# Substitutions in a minibinder designed against a cytokinin phosphoribohydrolase

The target was cytokinin riboside 5'-monophosphate phosphoribohydrolase from Rhodobacterales, with the sequence: MAVTSVCVYCGSRMGAKPAYEAAARDFGTGLAEAGLRLVYGAGDVGLMGTVARAAQAAGGETFGVIPEHLVKQEVGKRDLTTYVVTETMHERKKVMLYNADAVVLLPGGMGSLDELFEAITWRQLGLHNKPIVVLNTEGYWEPLRALITHVVEEGFADAAHAAHLQWVDTPEAALASLQS

The starting design was a 76-residue minibinder: GGDDDDDDEEEEEEEELEEEFEELFDEFMDQLERLFERAYENNGGDDYDAALTEDDWRELAAIFMNFLRRVQERRQ

In silico complex, binder last:
């Protein structure tokens, strides 16, 4: 079945390397050119803003979700196709995931890990079967790969569950994995 | 022999398990947030999205493995 909406988890900051911003821009542009709707945190800062502006500039649909208490901090991007304000962060995460057919993790920090761990655990529990793609720009997520490997080696997760994560190094590879 | 009330009992049990999971997940996330706050302070407070140290990742792994163990125990 074809993926039509993609949930993106990414940083509220630009990070240390220009490659992170370039990947977010290229991925956002690529989503729009492929006819895929962007679902994300509705912020206009950091990589979040970069991916949303790139998708918009390429004519893509954008679906943003932000809890009321973060609207000022993340600068809620109100010019999205759909802009949803929730009461809590838990509602934000549920609405984002429920409205997407796949998940892609871009470079990011603690908030992106929060979102990813919930998505991984829900899939492990059978609450969804969506693809989860890790865009490992310049090896940014190698520590995460090591964590998942370690958890499997220590017997706290099955290798089959770890295999739910698809690791790619470029925006083009991420887009290709969503369309196969 | 099945009882027609079996479906209602399964739905109540699933709801209790989902609530228990959400509580465990909330505790897990609270532990991660505390780890991230300490990591931010230890890195001089300059970059909230900065990479974690090897020691930070090791602590994160312990927290995550403990969470997964607790989830597994509750499902037995």
């Amino acid at each position: 079945m074809a993926v039509t909406s993609v949930c993106v988890y990414c940083g509220s900051r630009m990070g240390a390397k220009p490659a992170y911003e370039a990947a977010a821009r290229d991925f956002g542009t690529g989503l729009a050119e492929a006819g895929l709707r962007l679902v994300y945190g509705a912020g206009d800062v950091g990589l979040m803003g970069t991916v949303a502006r790139a998708a918009q500039a390429a004519g893509g649909e954008t679906f943003g979700v932000i809890p009321e208490h973060l609207v000022k901090q993340e600068v809620g991007k109100r010019d999205l196709t759909t802009y949803v304000v929730t009461e809590t962060m838990h509602e934000r995460k549920k609405v984002m995931l429920y409205n997407a057919d796949a998940v892609v993790l871009l470079p990011g920090g603690m908030g992106s890990l929060d979102e990813l761990f919930e998505a991984i655990t829900w899939r492990q529990l059978g609450l969804h079967n969506k693809p989860i793609v890790v865009l490992n720009t310049e090896g940014y997520w190698e520590p995460l790969r090591a964590l998942i490997t370690h958890v499997v080696e220590e017997g706290f997760a099955d290798a089959a569950h770890a295999a739910h994560l698809q690791w790619v190094d470029t925006p083009e590879a991420a887009l290709a994995s969503l369309q196969s | 022999g099945g009882d027609d009330d079996d479906d209602d009992e399964e739905e109540e049990e699933e709801e209790e398990l989902e609530e228990e999971f959400e509580e465990l997940f909330d505790e897990f996330m609270d532990q991660l947030e505390r780890l991230f706050e300490r990591a931010y302070e230890n890195n001089g407070g300059d970059d909230y999205d900065a990479a974690l140290t090897e020691d930070d990742w090791r602590e994160l792994a312990a927290i995550f493995m403990n969470f997964l163990r607790r989830v597994q125990e509750r499902r037995q």

The site comprised a largely helical surface of the target, spanning M110 to L125 and W141 to E154, together with K93 and loops around R13 and F156. The binder had two helices joined by a loop. All structures and effects were computed, and none was measured. Each design was built on, and compared with, the best one so far, termed the reference.

## The binder helices and connecting loop

With F67S in binder helix 2, the complex was predicted to be looser than with the starting design. Neither could be placed reliably on the target, so contacts could not explain the difference, although serine gave up a large hydrophobic surface.

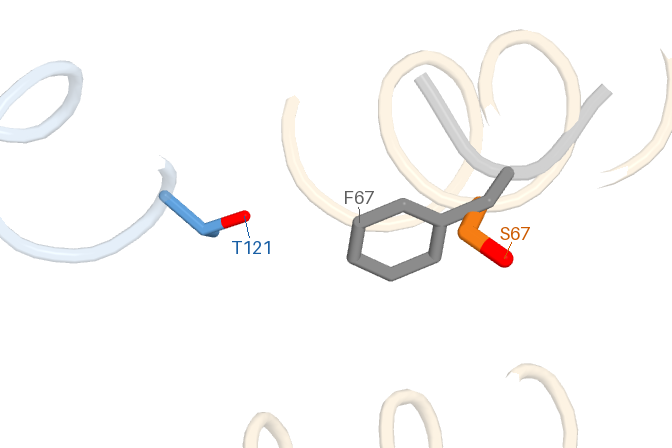
F67S beside target T121, with the old side chain in gray, the new one in orange and target residues in blue. The close-ups each come from a single predicted structure, whose polar contacts are dashed; only those that persist from model to model count as bonds in the text.

The E22A design was expected to bind about as well as the reference. Removing this carboxylate from helix 1 left the pose unresolved, and the substitution was not retained.

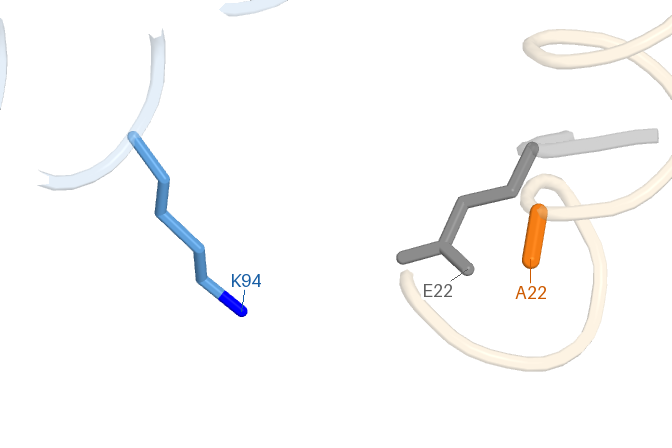
E22A near target K94.

By the model's reckoning, F21P+D46A+Y48L+R75S was a weaker binder than the reference. Proline may have disturbed helix 1, but with simultaneous changes in the loop and helix 2, and no dependable pose, the cause could not be assigned.

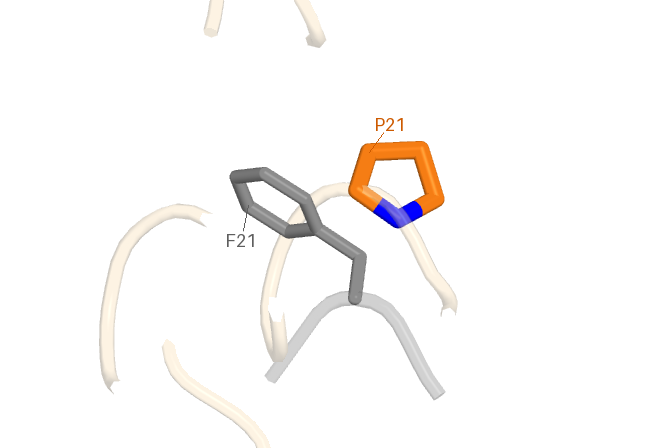
F21P, with the old binder laid onto the new pose and no target residue close enough to be drawn.

The binder carrying A61V underperformed the reference in predicted binding. Its placement remained uncertain, but β-branched valine is both bulkier than alanine and less suited to a helix.

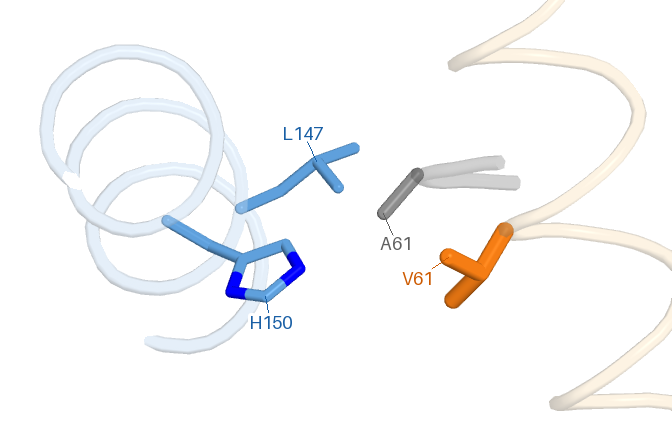
A61V beside target L147 and H150.

A61L, evaluated next, was also predicted to bind more weakly, again without a settled pose. Since leucine suits helices well, the two results suggested that position 61 had little room for a larger side chain.

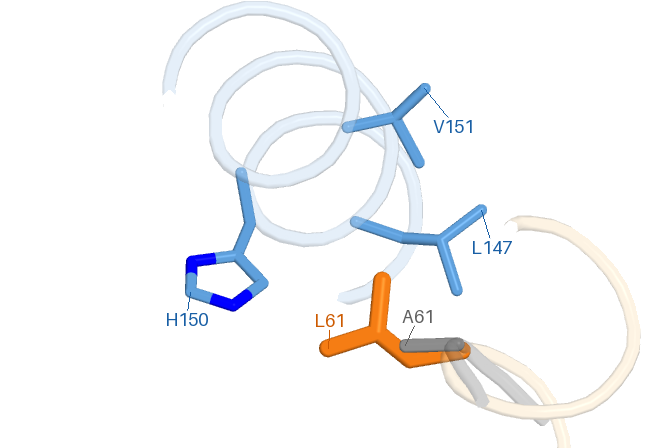
A61L beside target L147, H150 and V151.

Relative to the reference, F36W+D49I+F67Y+L68F was predicted to bind worse. It enlarged three hydrophobic residues in the helices and removed a loop charge, but yielded no reliable contacts from which to separate these effects.

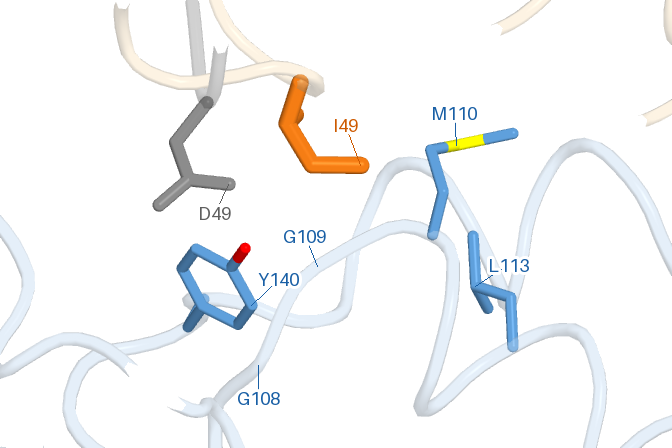
D49I near target G109, M110, L113 and Y140, with the old binder laid onto the new pose.

The complex bearing F21W was likely no different in strength from the reference. The larger ring in helix 1 did not resolve the pose, and the starting design remained the reference.

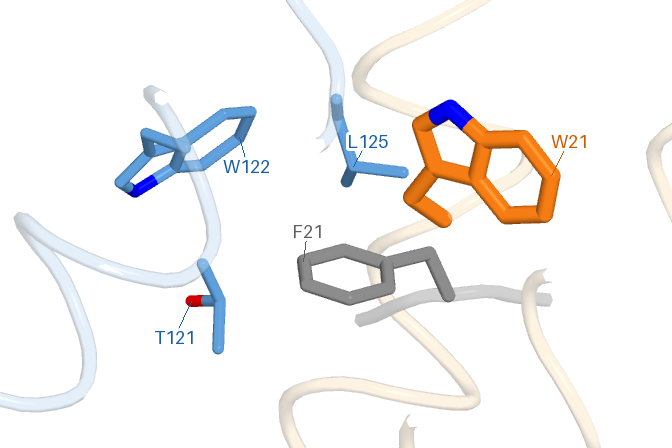
F21W beside target T121, W122 and L125.

## The helical face around target F117

The L32M design was expected to bind better, and became the reference. The binder now adopted a well-defined pose, in which M32 of helix 1 lay against target M110, L113, D114 and F117. The longer, unbranched methionine probably conformed to this mostly hydrophobic patch more readily than leucine.

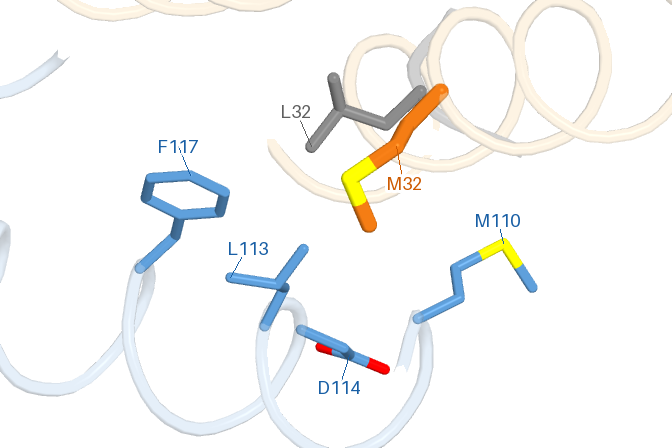
L32M among target M110, L113, D114 and F117.

In the model, F64Y was as good a binder as the reference. In helix 2, F64 had touched target F117; tyrosine kept that contact, reached L147 and V151, and hydrogen-bonded to H161. Elsewhere, binder W57 gained target L144, while binder F21 lost target E118. These changes brought no clear net benefit, and the substitution was set aside.

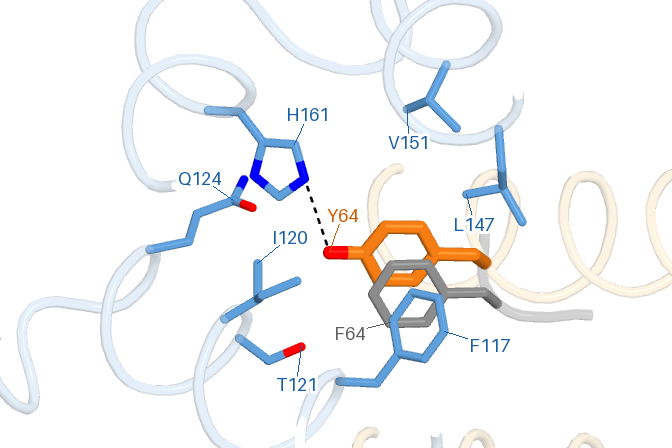
F64Y with target F117, L147, V151 and H161 among its neighbors.

The binder carrying F25Y outperformed the reference in predicted binding and replaced it. In helix 1, F25 had rested against target D114, F117 and E118. Tyrosine still lay against F117 and E118, and added hydrogen bonds to the D114 side chain and the backbone of D114 and E118. A polar group apparently suited this acidic stretch better than a bare ring.

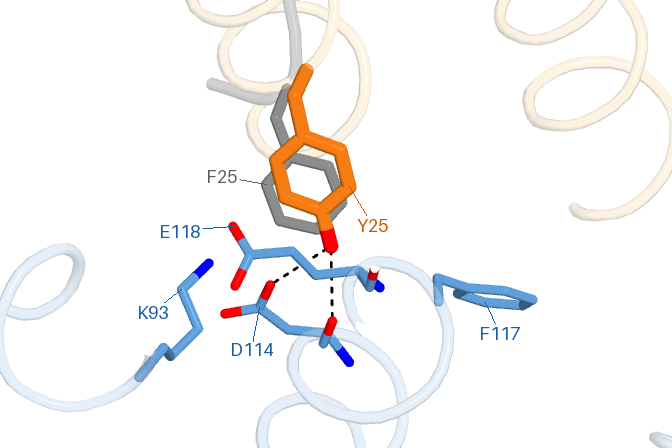
F25Y near target K93, D114, F117 and E118.

On evaluation, F64L was predicted to bind far more weakly. The contact between binder F64 and target F117 gave way to a complex with no dependable pose. As tyrosine had been tolerated here, the position seemed to need an aromatic ring, which hydrophobicity alone did not replace.

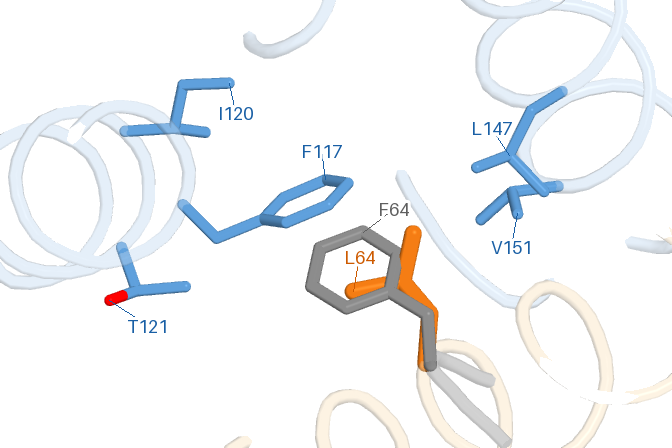
F64L near target F117, I120, T121, L147 and V151.

Compared with the reference, Y25Q was predicted to bind better, and it was carried forward. The pose shifted, and residue 25 exchanged its contacts with target D114, F117 and E118 for a hydrogen bond to T121 and contacts with W122 and L125. Binder F28 gained target T121, binder M29 gained target E118, and binder E33 formed a salt bridge with target K93. Meanwhile, binder F21 lost target T121 and W122, and binder M32 lost target M110. Both improvements at position 25 thus involved hydrogen bonding, and the slimmer glutamine may also have let helix 1 settle more favorably.

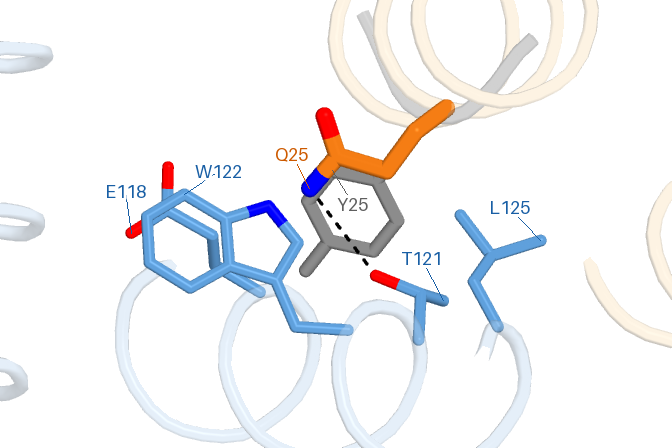
Y25Q near target E118, T121, W122 and L125, with the old binder laid onto the new pose.

## Helix 2, the loop and the margins of the site

The complex bearing A62P was likely far looser than with the reference. Binder A62 had made no persistent contact with the target, yet the variant could no longer be placed reliably. Proline lacks the amide hydrogen that a helix requires, and probably distorted helix 2 close to its binding residues.

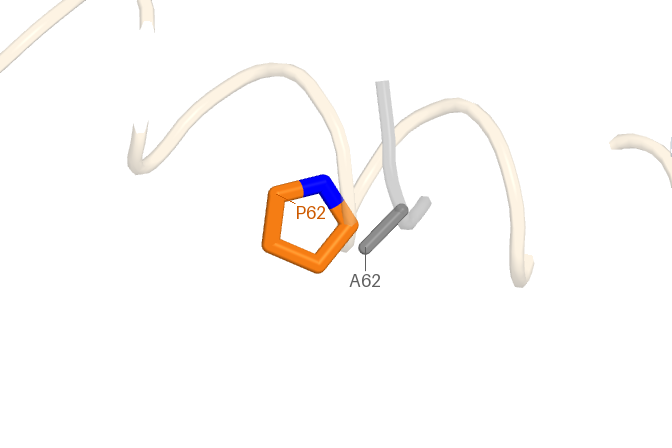
A62P, with no target residue close enough to be drawn.

The A39V+A51E+F64Y+Q72R design was expected to bind better, and became the reference. In helix 1, V39 made fuller contact with target M110, which alanine had only grazed. In helix 2, Y64 kept the contacts F64 now had with target F117, I120, T121 and V151, while R72 hydrogen-bonded to the backbone of target G155, where glutamine had made no lasting contact. Loop residue 51 stayed clear of the target before and after. Binder D46 and D49 gained contacts with target R13, and binder F67 lost target Q124. The new contacts at the margins offered a plausible explanation, but no single substitution could be credited, and F64Y alone had been neutral on an earlier reference.

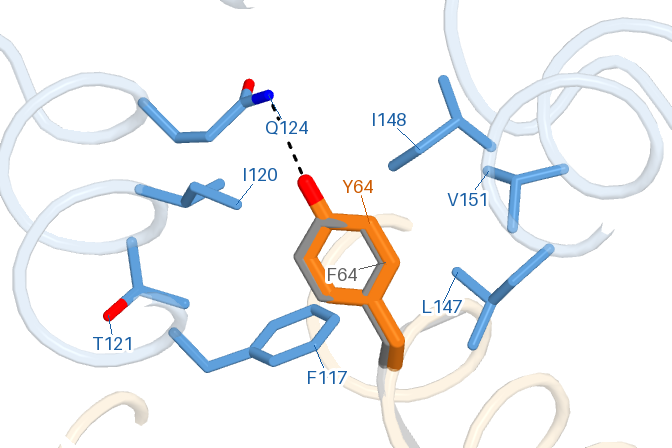
F64Y with target F117, I120, T121 and V151 among its neighbors.

By the model's estimate, F28E+Y40K+D47A+R69H was a far weaker binder than the reference, and its pose became uncertain. Binder F28 had lain against target F117 and T121, D47 had formed a salt bridge with target R13, R69 had rested on target F156, and Y40 had only brushed target M110. Placing a charge against F117 and removing the salt bridge were both plausible causes, although neither was tested alone.

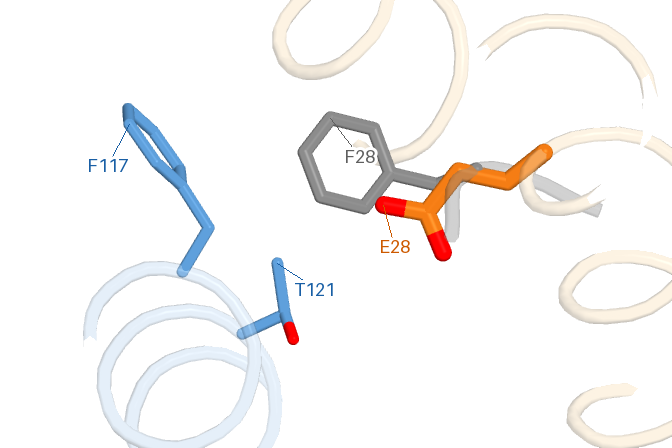
F28E beside target F117 and T121, with the variant laid onto the earlier design's pose.

The binder carrying F21V+M29R+D47Y+R69L fell far short of the reference in predicted binding. Binder V21 and L69 kept their predecessors' contacts with target L125 and F156, respectively. However, binder M29 had lain against target D114 and E118, whereas arginine, despite its complementary charge, merely grazed H90. Binder Y47 touched target M110 in place of the salt bridge to R13. Binder M32 and E33 also lost target D114, and the salt bridge from E33 to target K93 disappeared. The loss probably reflected disruption along helix 1 and at the loop, in unknown proportions.

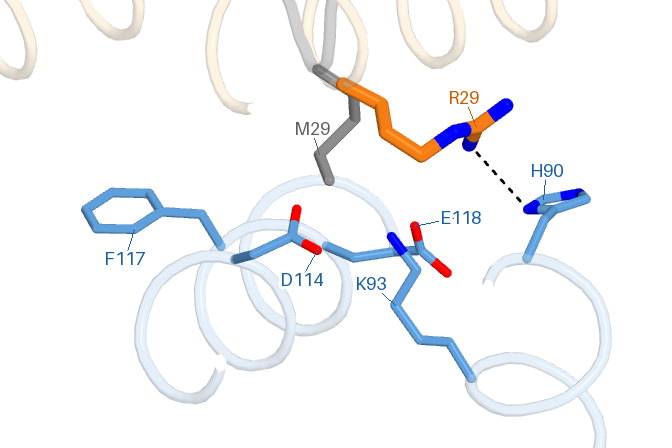
M29R near target H90, K93, D114, F117 and E118.

## What the target wants from a binder

The best design carried F25Q+L32M+A39V+A51E+F64Y+Q72R. It had a confidently modelled interface and was predicted to bind far better than the starting design.

Its sequence was: GGDDDDDDEEEEEEEELEEEFEELQDEFMDQMERLFERVYENNGGDDYDAELTEDDWRELAAIYMNFLRRVRERRQ

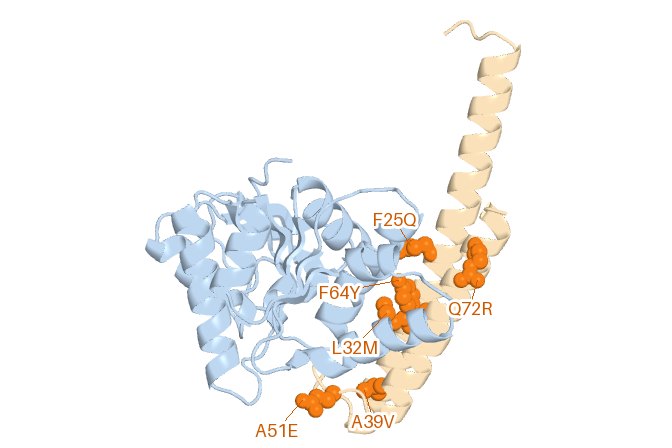
The final complex, with the target in pale blue, the binder in pale orange and side chains that differ from the start as orange spheres.

The predictions favored a hydrophobic core around target F117, formed by binder F28, M32, L60 and residue 64. Single substitutions supported methionine at binder position 32, an aromatic ring at 64, a neutral hydrogen-bonding side chain at 25, preferably glutamine, and a small residue at 61, which faced target L147. They also favored phenylalanine over serine at 67, which lay against target T121 and L125.

Other preferences rested on modelled contacts and combined substitutions, and were less certain. Binder F36, V39, L52 and W57 covered the hydrophobic surface running from target M110 to L147, and binder M65 and L68 covered target F156. At the margins, acidic binder residues 33 and 47 paired with target K93 and R13, while binder R72 and R75 hydrogen-bonded to the target backbone.

The predictions argued against proline within a helix, added bulk at binder position 61 and leucine at 64. More tentatively, they disfavored charged residues at binder positions 28 and 29, and loss of the acidic side chain at 47.